A tryptophan on a short strand is the most distinctive residue of this site on a nuclease from Pseudomonadota. Beside it runs a helix that presents both charged and hydrophobic side chains to a 63-residue minibinder. Every structure and outcome described here is computed, and none rests on a binding measurement.

The target sequence is MMGLEATDANGGGPASINVRVIDGDTIVLDGERIRIVGMDACELGQTMILDGRQWDCGEAGRIRMVQLIGSSAVRCDCERRDVYGRRVARCFVGELDLGRQLVAEGLAVVYRFRGRPTAPELVAVEAEARRAGVGIWSADEIIDPGAHRRGGRN

The starting binder is MTNFESVLVTIEIMGRPMAKGMSKEALKDFLELMKKSAFQKGLTEEEWKKIEALIRKLYKEPN

The predicted pose of the binder on its target:
């Protein structure tokens, strides 16, 4: 019964192999920048300390996104455009939700706008990654991207 | 410091989610990706060989 629905009809554009990864939460698909919704990856150049060692968490997120995509086609569900013209969307390789996967691996945190998660379903995924102590959650001092930005305005 | 240590930590971190191992083809692609990243960070060939050995050790199929 479930196998009767192939793809397509449910929101979002067709899959494309014309994809380039900018960083852990931003890709270019068919020449348009897409911000992956609901998650917030380390910025390029952002580092943390793990067991007394410097870790480039921004590069790690970018590398993992490249690895997850590989040569596969990417399909994104376009939600809206931000003030910079980027689409904010959920993006998939087959059934794999790319943003959810990075949160599950501790390579991104839940994105919150004014304190509220923009993709509430990721909260439990983040909680499990934190419980398991993976990625960002294994750092000596955990500074998520949102908290880092708020602290910087002080 | 160092870019070498940062790449080592990245490999160790990414190894946990992929503890189930990779196919030979996936490992080859990952090695090419990591090699490009390492040289962009200025690692020497000697440093890269250490990274490559670690990747093969961590991502080799357990059986």
């Amino acid at each position: 019964m479930m196998g009767l629905e192939a793809t397509d009809a449910n929101g979002g554009g067709p899959a494309s192999i014309n994809v380039r990864v900018i960083d852990g939460d931003t890709i270019v698909l068919d020449g348009e920048r897409i911000r992956i919704v609901g998650m917030d990856a380390c910025e390029l150049g952002q580092t943390m300390i793990l067991d007394g060692r410097q870790w480039d968490c921004g590069e790690a997120g970018r590398i993992r996104m490249v690895q997850l995509i590989g040569s596969s086609a990417v399909r994104c569900d376009c939600e809206r455009r931000d003030v910079y013209g980027r689409r904010v969307a959920r993006c998939f390789v087959g059934e794999l939700d790319l943003g959810r996967q990075l949160v599950a691996e501790g390579l991104a945190v839940v994105y919150r706008f004014r304190g509220r998660p923009t993709a509430p379903e990721l909260v439990a995924v983040e909680a499990e990654a934190r419980r398991a102590g993976v990625g960002i959650w294994s750092a000596d001092e955990i500074i998520d991207p949102g908290a880092h930005r708020r602290g910087g305005r002080n | 410091m160092t870019n070498f240590e940062s790449v080592l930590v990245t490999i160790e971190i990414m190894g946990r989610p992929m503890a189930k191992g990779m196919s030979k083809e996936a490992l080859k692609d990952f090695l090419e990706l990591m090699k490009k990243s390492a040289f962009q960070k200025g690692l020497t060939e000697e440093e890269w060989k250490k990274i490559e050995a670690l990747i093969r050790k961590l991502y080799k199929e357990p059986n």

Initially, the binder's first helix lies against the target's L50, R53 and W55, while its second meets the target's E59, I63, V66 and Q67. Each variant is made from the best design so far, the current lead, and compared with it. Replacements are always in the binder.

The first variant is V9I+E12D. In the binder's first helix, V9 rests against the target's L50, R53 and W55, and E12 forms a salt bridge with that arginine. The modelled interaction gets weaker, and the starting design stays. No reliable pose emerges. A bulkier isoleucine may crowd the strand, or a shorter acid may reach the arginine poorly, but the two effects cannot be separated.

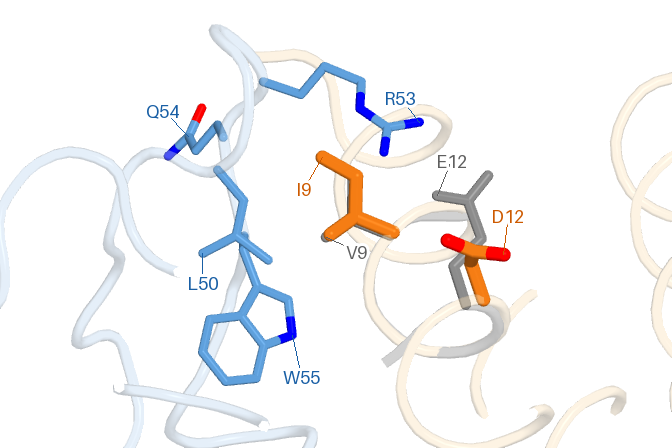
V9I+E12D overlaid on the earlier pose near the target's L50, R53, Q54 and W55, with old side chains gray, new ones orange and target residues blue. Throughout, dashed lines are the polar contacts of just the one model drawn; a bond that most other predictions lack is treated as absent in the text.

T10V replaces a threonine that hydrogen-bonds to the target's W55 and touches its A60. The change is predicted to diminish binding and is not kept. The variant cannot be placed with confidence. Valine has nearly the shape of threonine but lacks the hydroxyl, which suggests that this pose depends on the hydrogen bond.

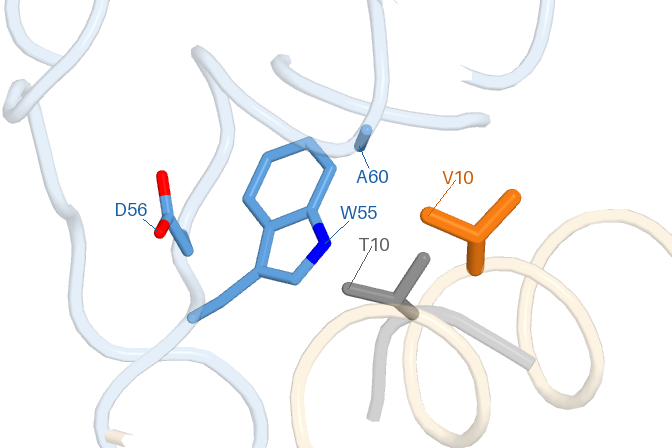
T10V beside the target's W55, D56 and A60.

M14I+K41R involves both helices. M14 lies against the target's R64, while K41 pairs with the target's D56 and touches its E59. The combination is computed to be favorable and becomes the current lead. I14 contacts the target's A60 and I63 as well as R64, and R41 keeps the salt bridge to D56, although the binder's P17 leaves the target's E105. Broader hydrophobic contact or the arginine's extra hydrogen-bonding capacity could account for the gain.

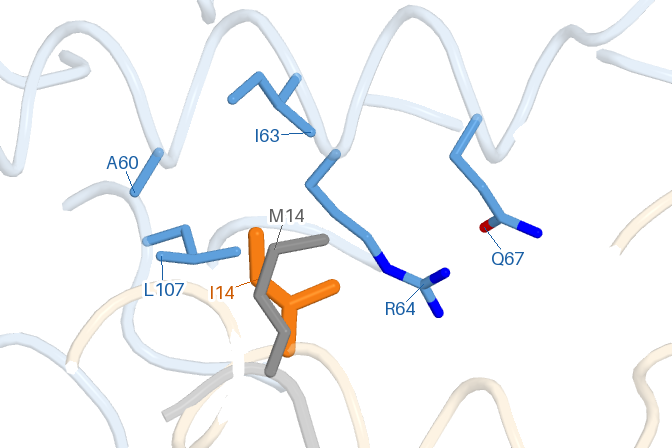
M14I among the target's A60, I63, R64, Q67 and L107.

I14M+L33A restores the methionine in place of that isoleucine and trims a second-helix leucine that covers the target's I63 and V66. This variant is a better predicted binder, and both replacements are carried forward. The pose shifts: A33 sits against the target's G70, M14 touches its A60 and R64, and the binder's V9 leaves the target's R53 and W55. The binder's S6 now hydrogen-bonds to the side chain of the target's D56 instead of its backbone. A small residue facing a glycine plausibly lets the helices settle closer, though alanine is not tested alone.

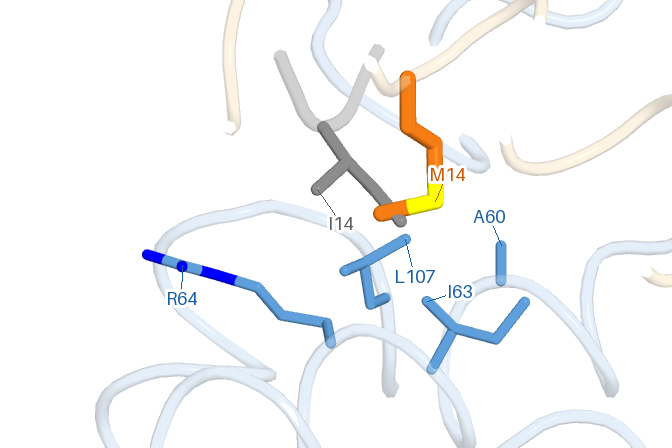
I14M with the target's A60, I63, R64 and L107.

V9S alters a valine that now only grazes the target's Q54. The modelled interaction gets stronger, so serine joins the current lead. S9 has no persistent partner, and the binder gives up contacts from S6 to the target's E59 and from R41 to its L44. The contacts do not explain the gain, although a polar residue may suit a position left largely exposed.

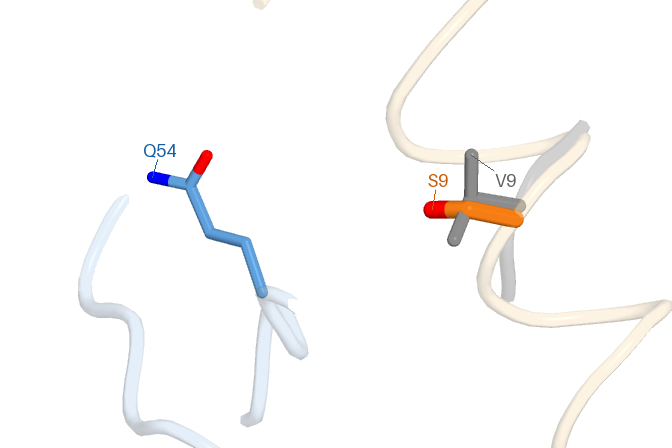
V9S near the target's Q54.

T10Y+M34W introduces two aromatic rings. T10 now nestles among the target's E59, A60 and I63, and M34 lies on its I63 and V66. The pair is predicted to diminish binding greatly and is discarded. No dependable pose is found. Both positions face the target helix directly, so either ring may simply be too large.

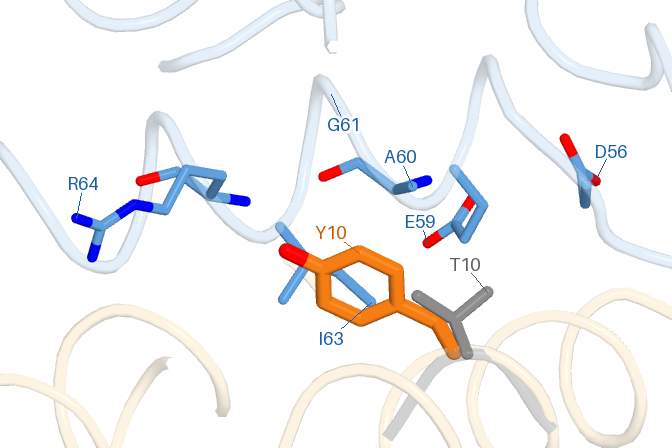
T10Y overlaid on the earlier pose, with the target's D56, E59, A60, I63 and R64.

Q40E puts a negative charge on a second-helix residue that leans against the target's R20. Predicted binding is essentially unchanged, and glutamine stays. E40 touches the same arginine without forming a salt bridge, which may be why the charge brings no benefit.

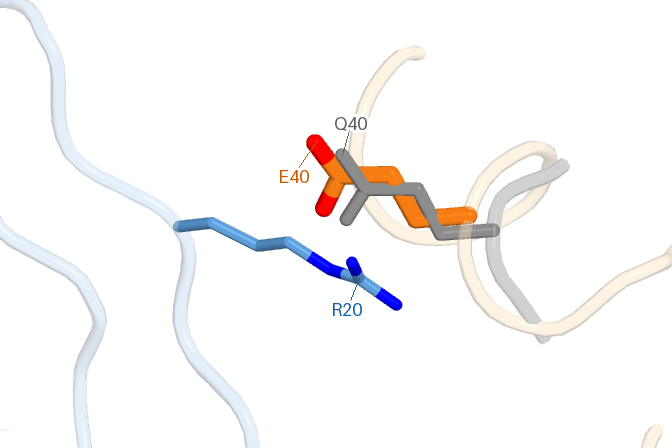
Q40E beside the target's R20.

M34L exchanges the methionine on the target's I63 and V66 for a branched residue of similar size. The replacement is computed to be about neutral and is not adopted. L34 keeps both contacts, while the binder's S6 and F30 gain contact with the target's E59 and I63, respectively. This hydrophobic patch appears to accept either side chain.

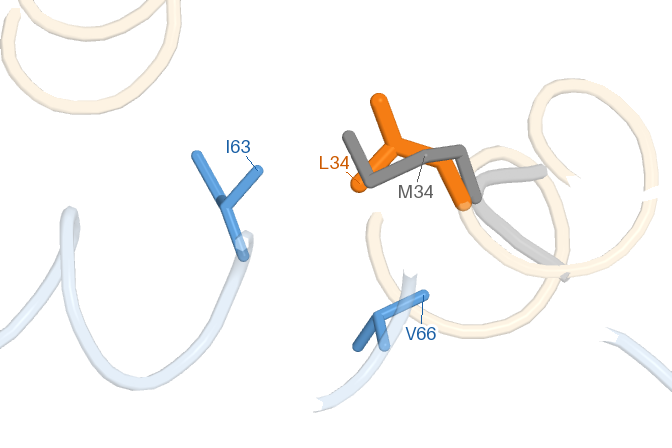
M34L against the target's I63 and V66.

S6G+M18L changes two first-helix residues. S6 hydrogen-bonds to the target's D56, and M18 touches the target's I63 and Q67, bonding to the latter through its backbone. The result is a poorer predicted binder, leaving the current lead in place. G6 only brushes the target's D56 and E59, while L18 holds Q67 but loses I63. The missing hydroxyl is a likely cost, as is glycine's low helix propensity, but the leucine may share responsibility.

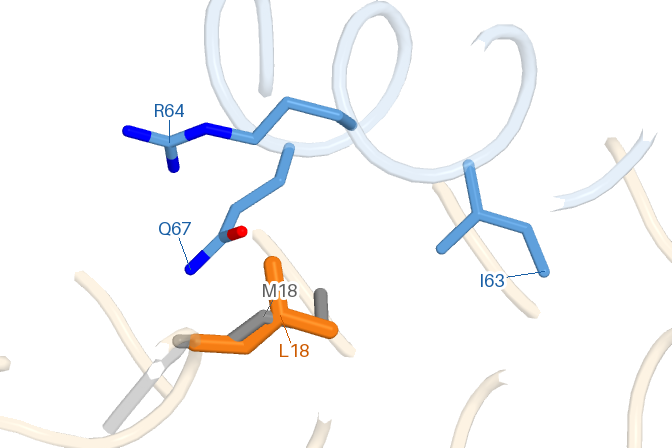
M18L with the target's I63, R64 and Q67.

In T10P+R41E, the threonine is the one set among the target's E59, A60 and I63. The arginine now forms a salt bridge with the target's E59 and lies against its R62, despite their like charges. The modelled interaction gets much weaker, and the variant is dropped. It has no trustworthy pose. Proline tends to break a helix, and glutamate would face an acidic former partner, so either could be disruptive.

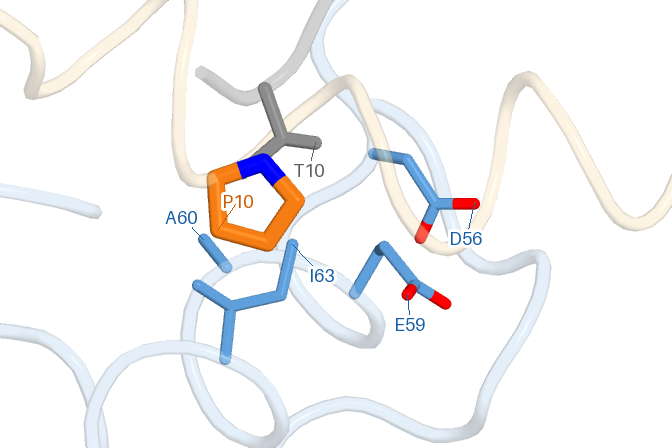
T10P overlaid on the earlier pose, with the target's D56, E59, A60 and I63.

A33T+R41Q enlarges the alanine facing the target's G70 and neutralizes the arginine paired with its E59. These replacements are computed to be strongly unfavorable and are set aside. T33 still meets the glycine, and Q41 hydrogen-bonds to the target's E59 and R62, but the salt bridge is gone and the binder's M34 loses the target's V66. Neutral hydrogen bonds may be a poor substitute for the ion pair, or the branched threonine may push the helices apart.

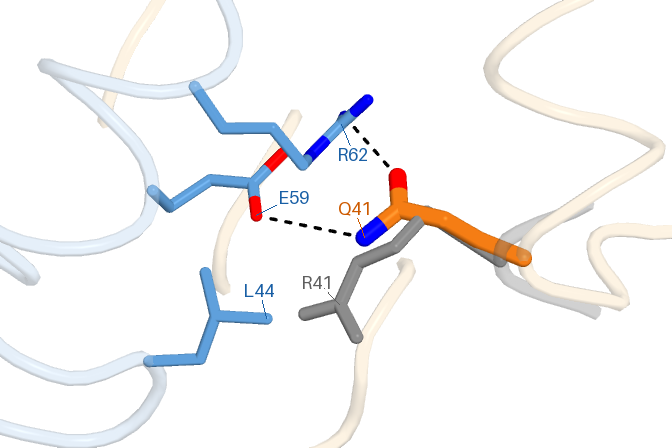
R41Q near the target's L44, E59 and R62.

E32S shortens a second-helix residue with no lasting target contact. The modelled interaction stays much the same, and glutamate is retained. S32 likewise has no partner, consistent with a position outside the interface.

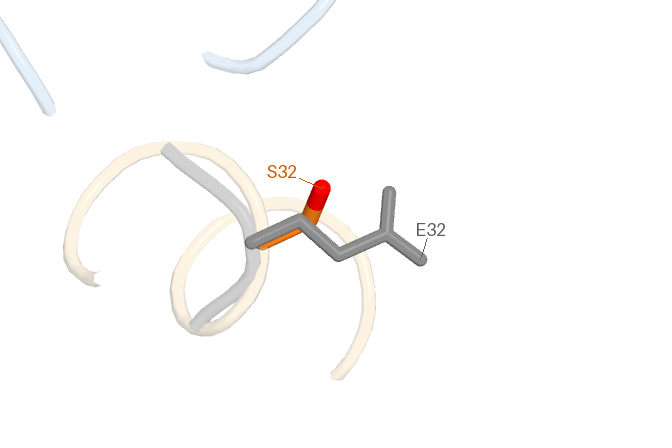
E32S, with no target residue close enough to be drawn.

T10V+M34L combines two replacements previously tried separately. T10 contacts the target's E59, A60 and I63, and M34 its I63 and V66. Together they are predicted to boost binding, and the variant becomes the current lead. Both new residues keep those partners. The binder's S9 gains a hydrogen bond to the backbone of the target's D56, and its M14 reaches the target's W55, while its I11 and M18 lose the target's I63.

Because M34L alone makes little difference, valine probably supplies the gain, at least alongside leucine. In the starting pose, T10V removes a hydrogen bond to the target's W55. After the shift, threonine no longer makes that bond, so a fully nonpolar side chain may fit better. The value of a replacement can thus depend on the pose.

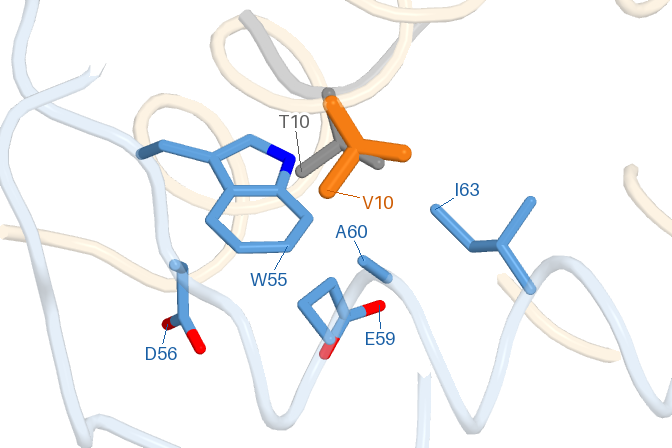
T10V with the target's W55, D56, E59, A60 and I63.

E12D+A33L shortens a glutamate that scarcely reaches the target's R53 and returns leucine to the position opposite its G70. The modelled interaction gets weaker, so neither is kept. D12 forms a salt bridge with the arginine, and the binder's I13 gains the target's L50. L33 still touches the glycine, but the binder's D29 loses its contact there and its hydrogen bonds to the target's S71. Leucine may be holding this part of the helix away, at a cost the new salt bridge does not repay, though the aspartate cannot be ruled out.

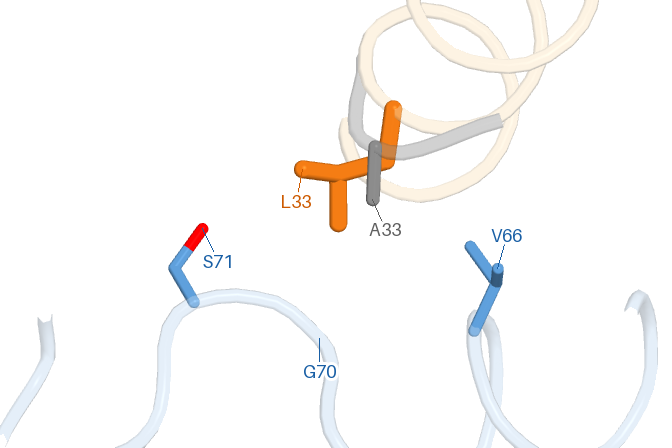
A33L beside the target's V66, G70 and S71.

M1L+M18V replaces two methionines. M1, in the binder's terminal loop, touches the target's Q54, while M18 lies against the target's Q67 and bonds to it through the backbone. This is a much poorer predicted binder and is rejected. L1 keeps its contact, whereas V18 touches the glutamine without the hydrogen bond, and the binder's D29 leaves the target's G70. Position 18 is the likelier cause, since valine's branching close to the backbone could disturb the local helix, but it is not tested alone.

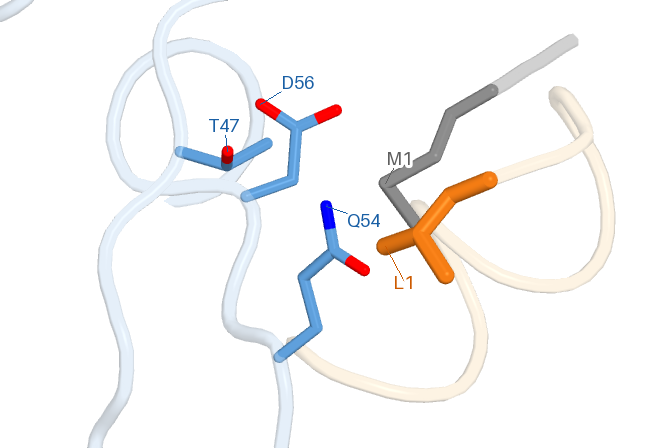
M1L near the target's T47, Q54 and D56.

K24E reverses the charge of a second-helix residue that makes no sustained contact with the target. The computed effect is negligible, and lysine stays. E24 also finds no partner, so charge here seems to matter little.

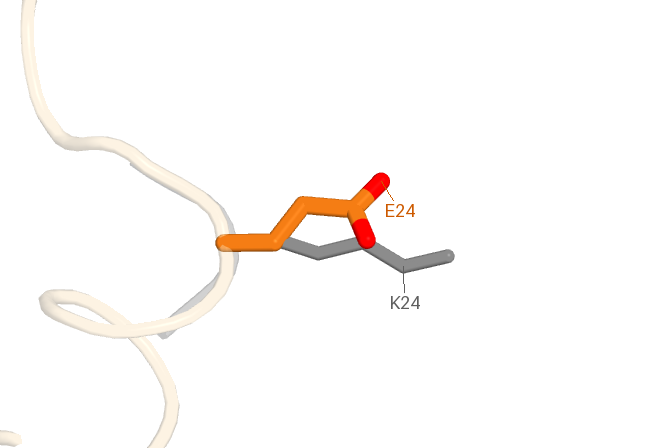
K24E, with no target residue near enough to be shown.

The best design overall is the one produced by T10V+M34L. It carries V9S+T10V+L33A+M34L+K41R relative to the start, is a far better predicted binder, and has a confidently modelled interface.

Its sequence is MTNFESVLSVIEIMGRPMAKGMSKEALKDFLEALKKSAFQRGLTEEEWKKIEALIRKLYKEPN

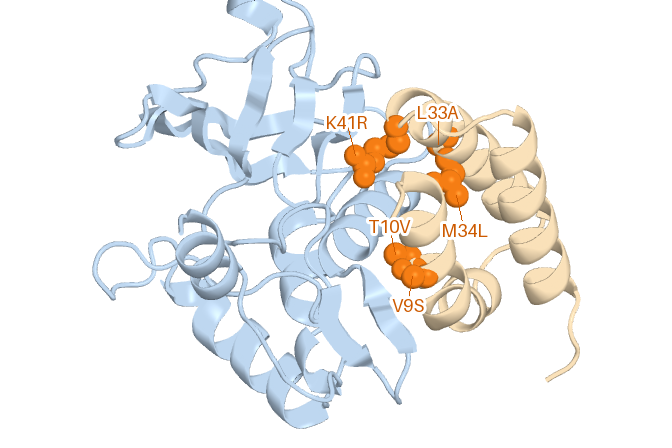
The whole final complex, with the target pale blue, the binder pale orange and side chains that differ from the start as orange spheres.

For this target, the predictions favor a snug hydrophobic surface over the helix bearing A60, I63 and V66. The binder supplies it with V7, V10, F30 and leucine or methionine at 34, while its I13 and M14 cover the target's W55. Valine is preferred at binder position 10 once threonine has no hydrogen bond to make, and a small residue appears best at 33, opposite the target's G70.

Around this core, the favored design places polar groups precisely. The binder's S6 and S9 bond to the target's D56, its M18 backbone to Q67, its D29 to S71 and its S37 to R62, and its R41 pairs with the target's E59. The changes tried at binder positions 24, 32 and 40 make little predicted difference. Mostly on the evidence of paired replacements, the predictions argue against aromatic rings at binder positions 10 and 34, proline at 10, glycine at 6, aspartate at 12, leucine or valine at 18, enlargement at 33 and loss of the positive charge at 41.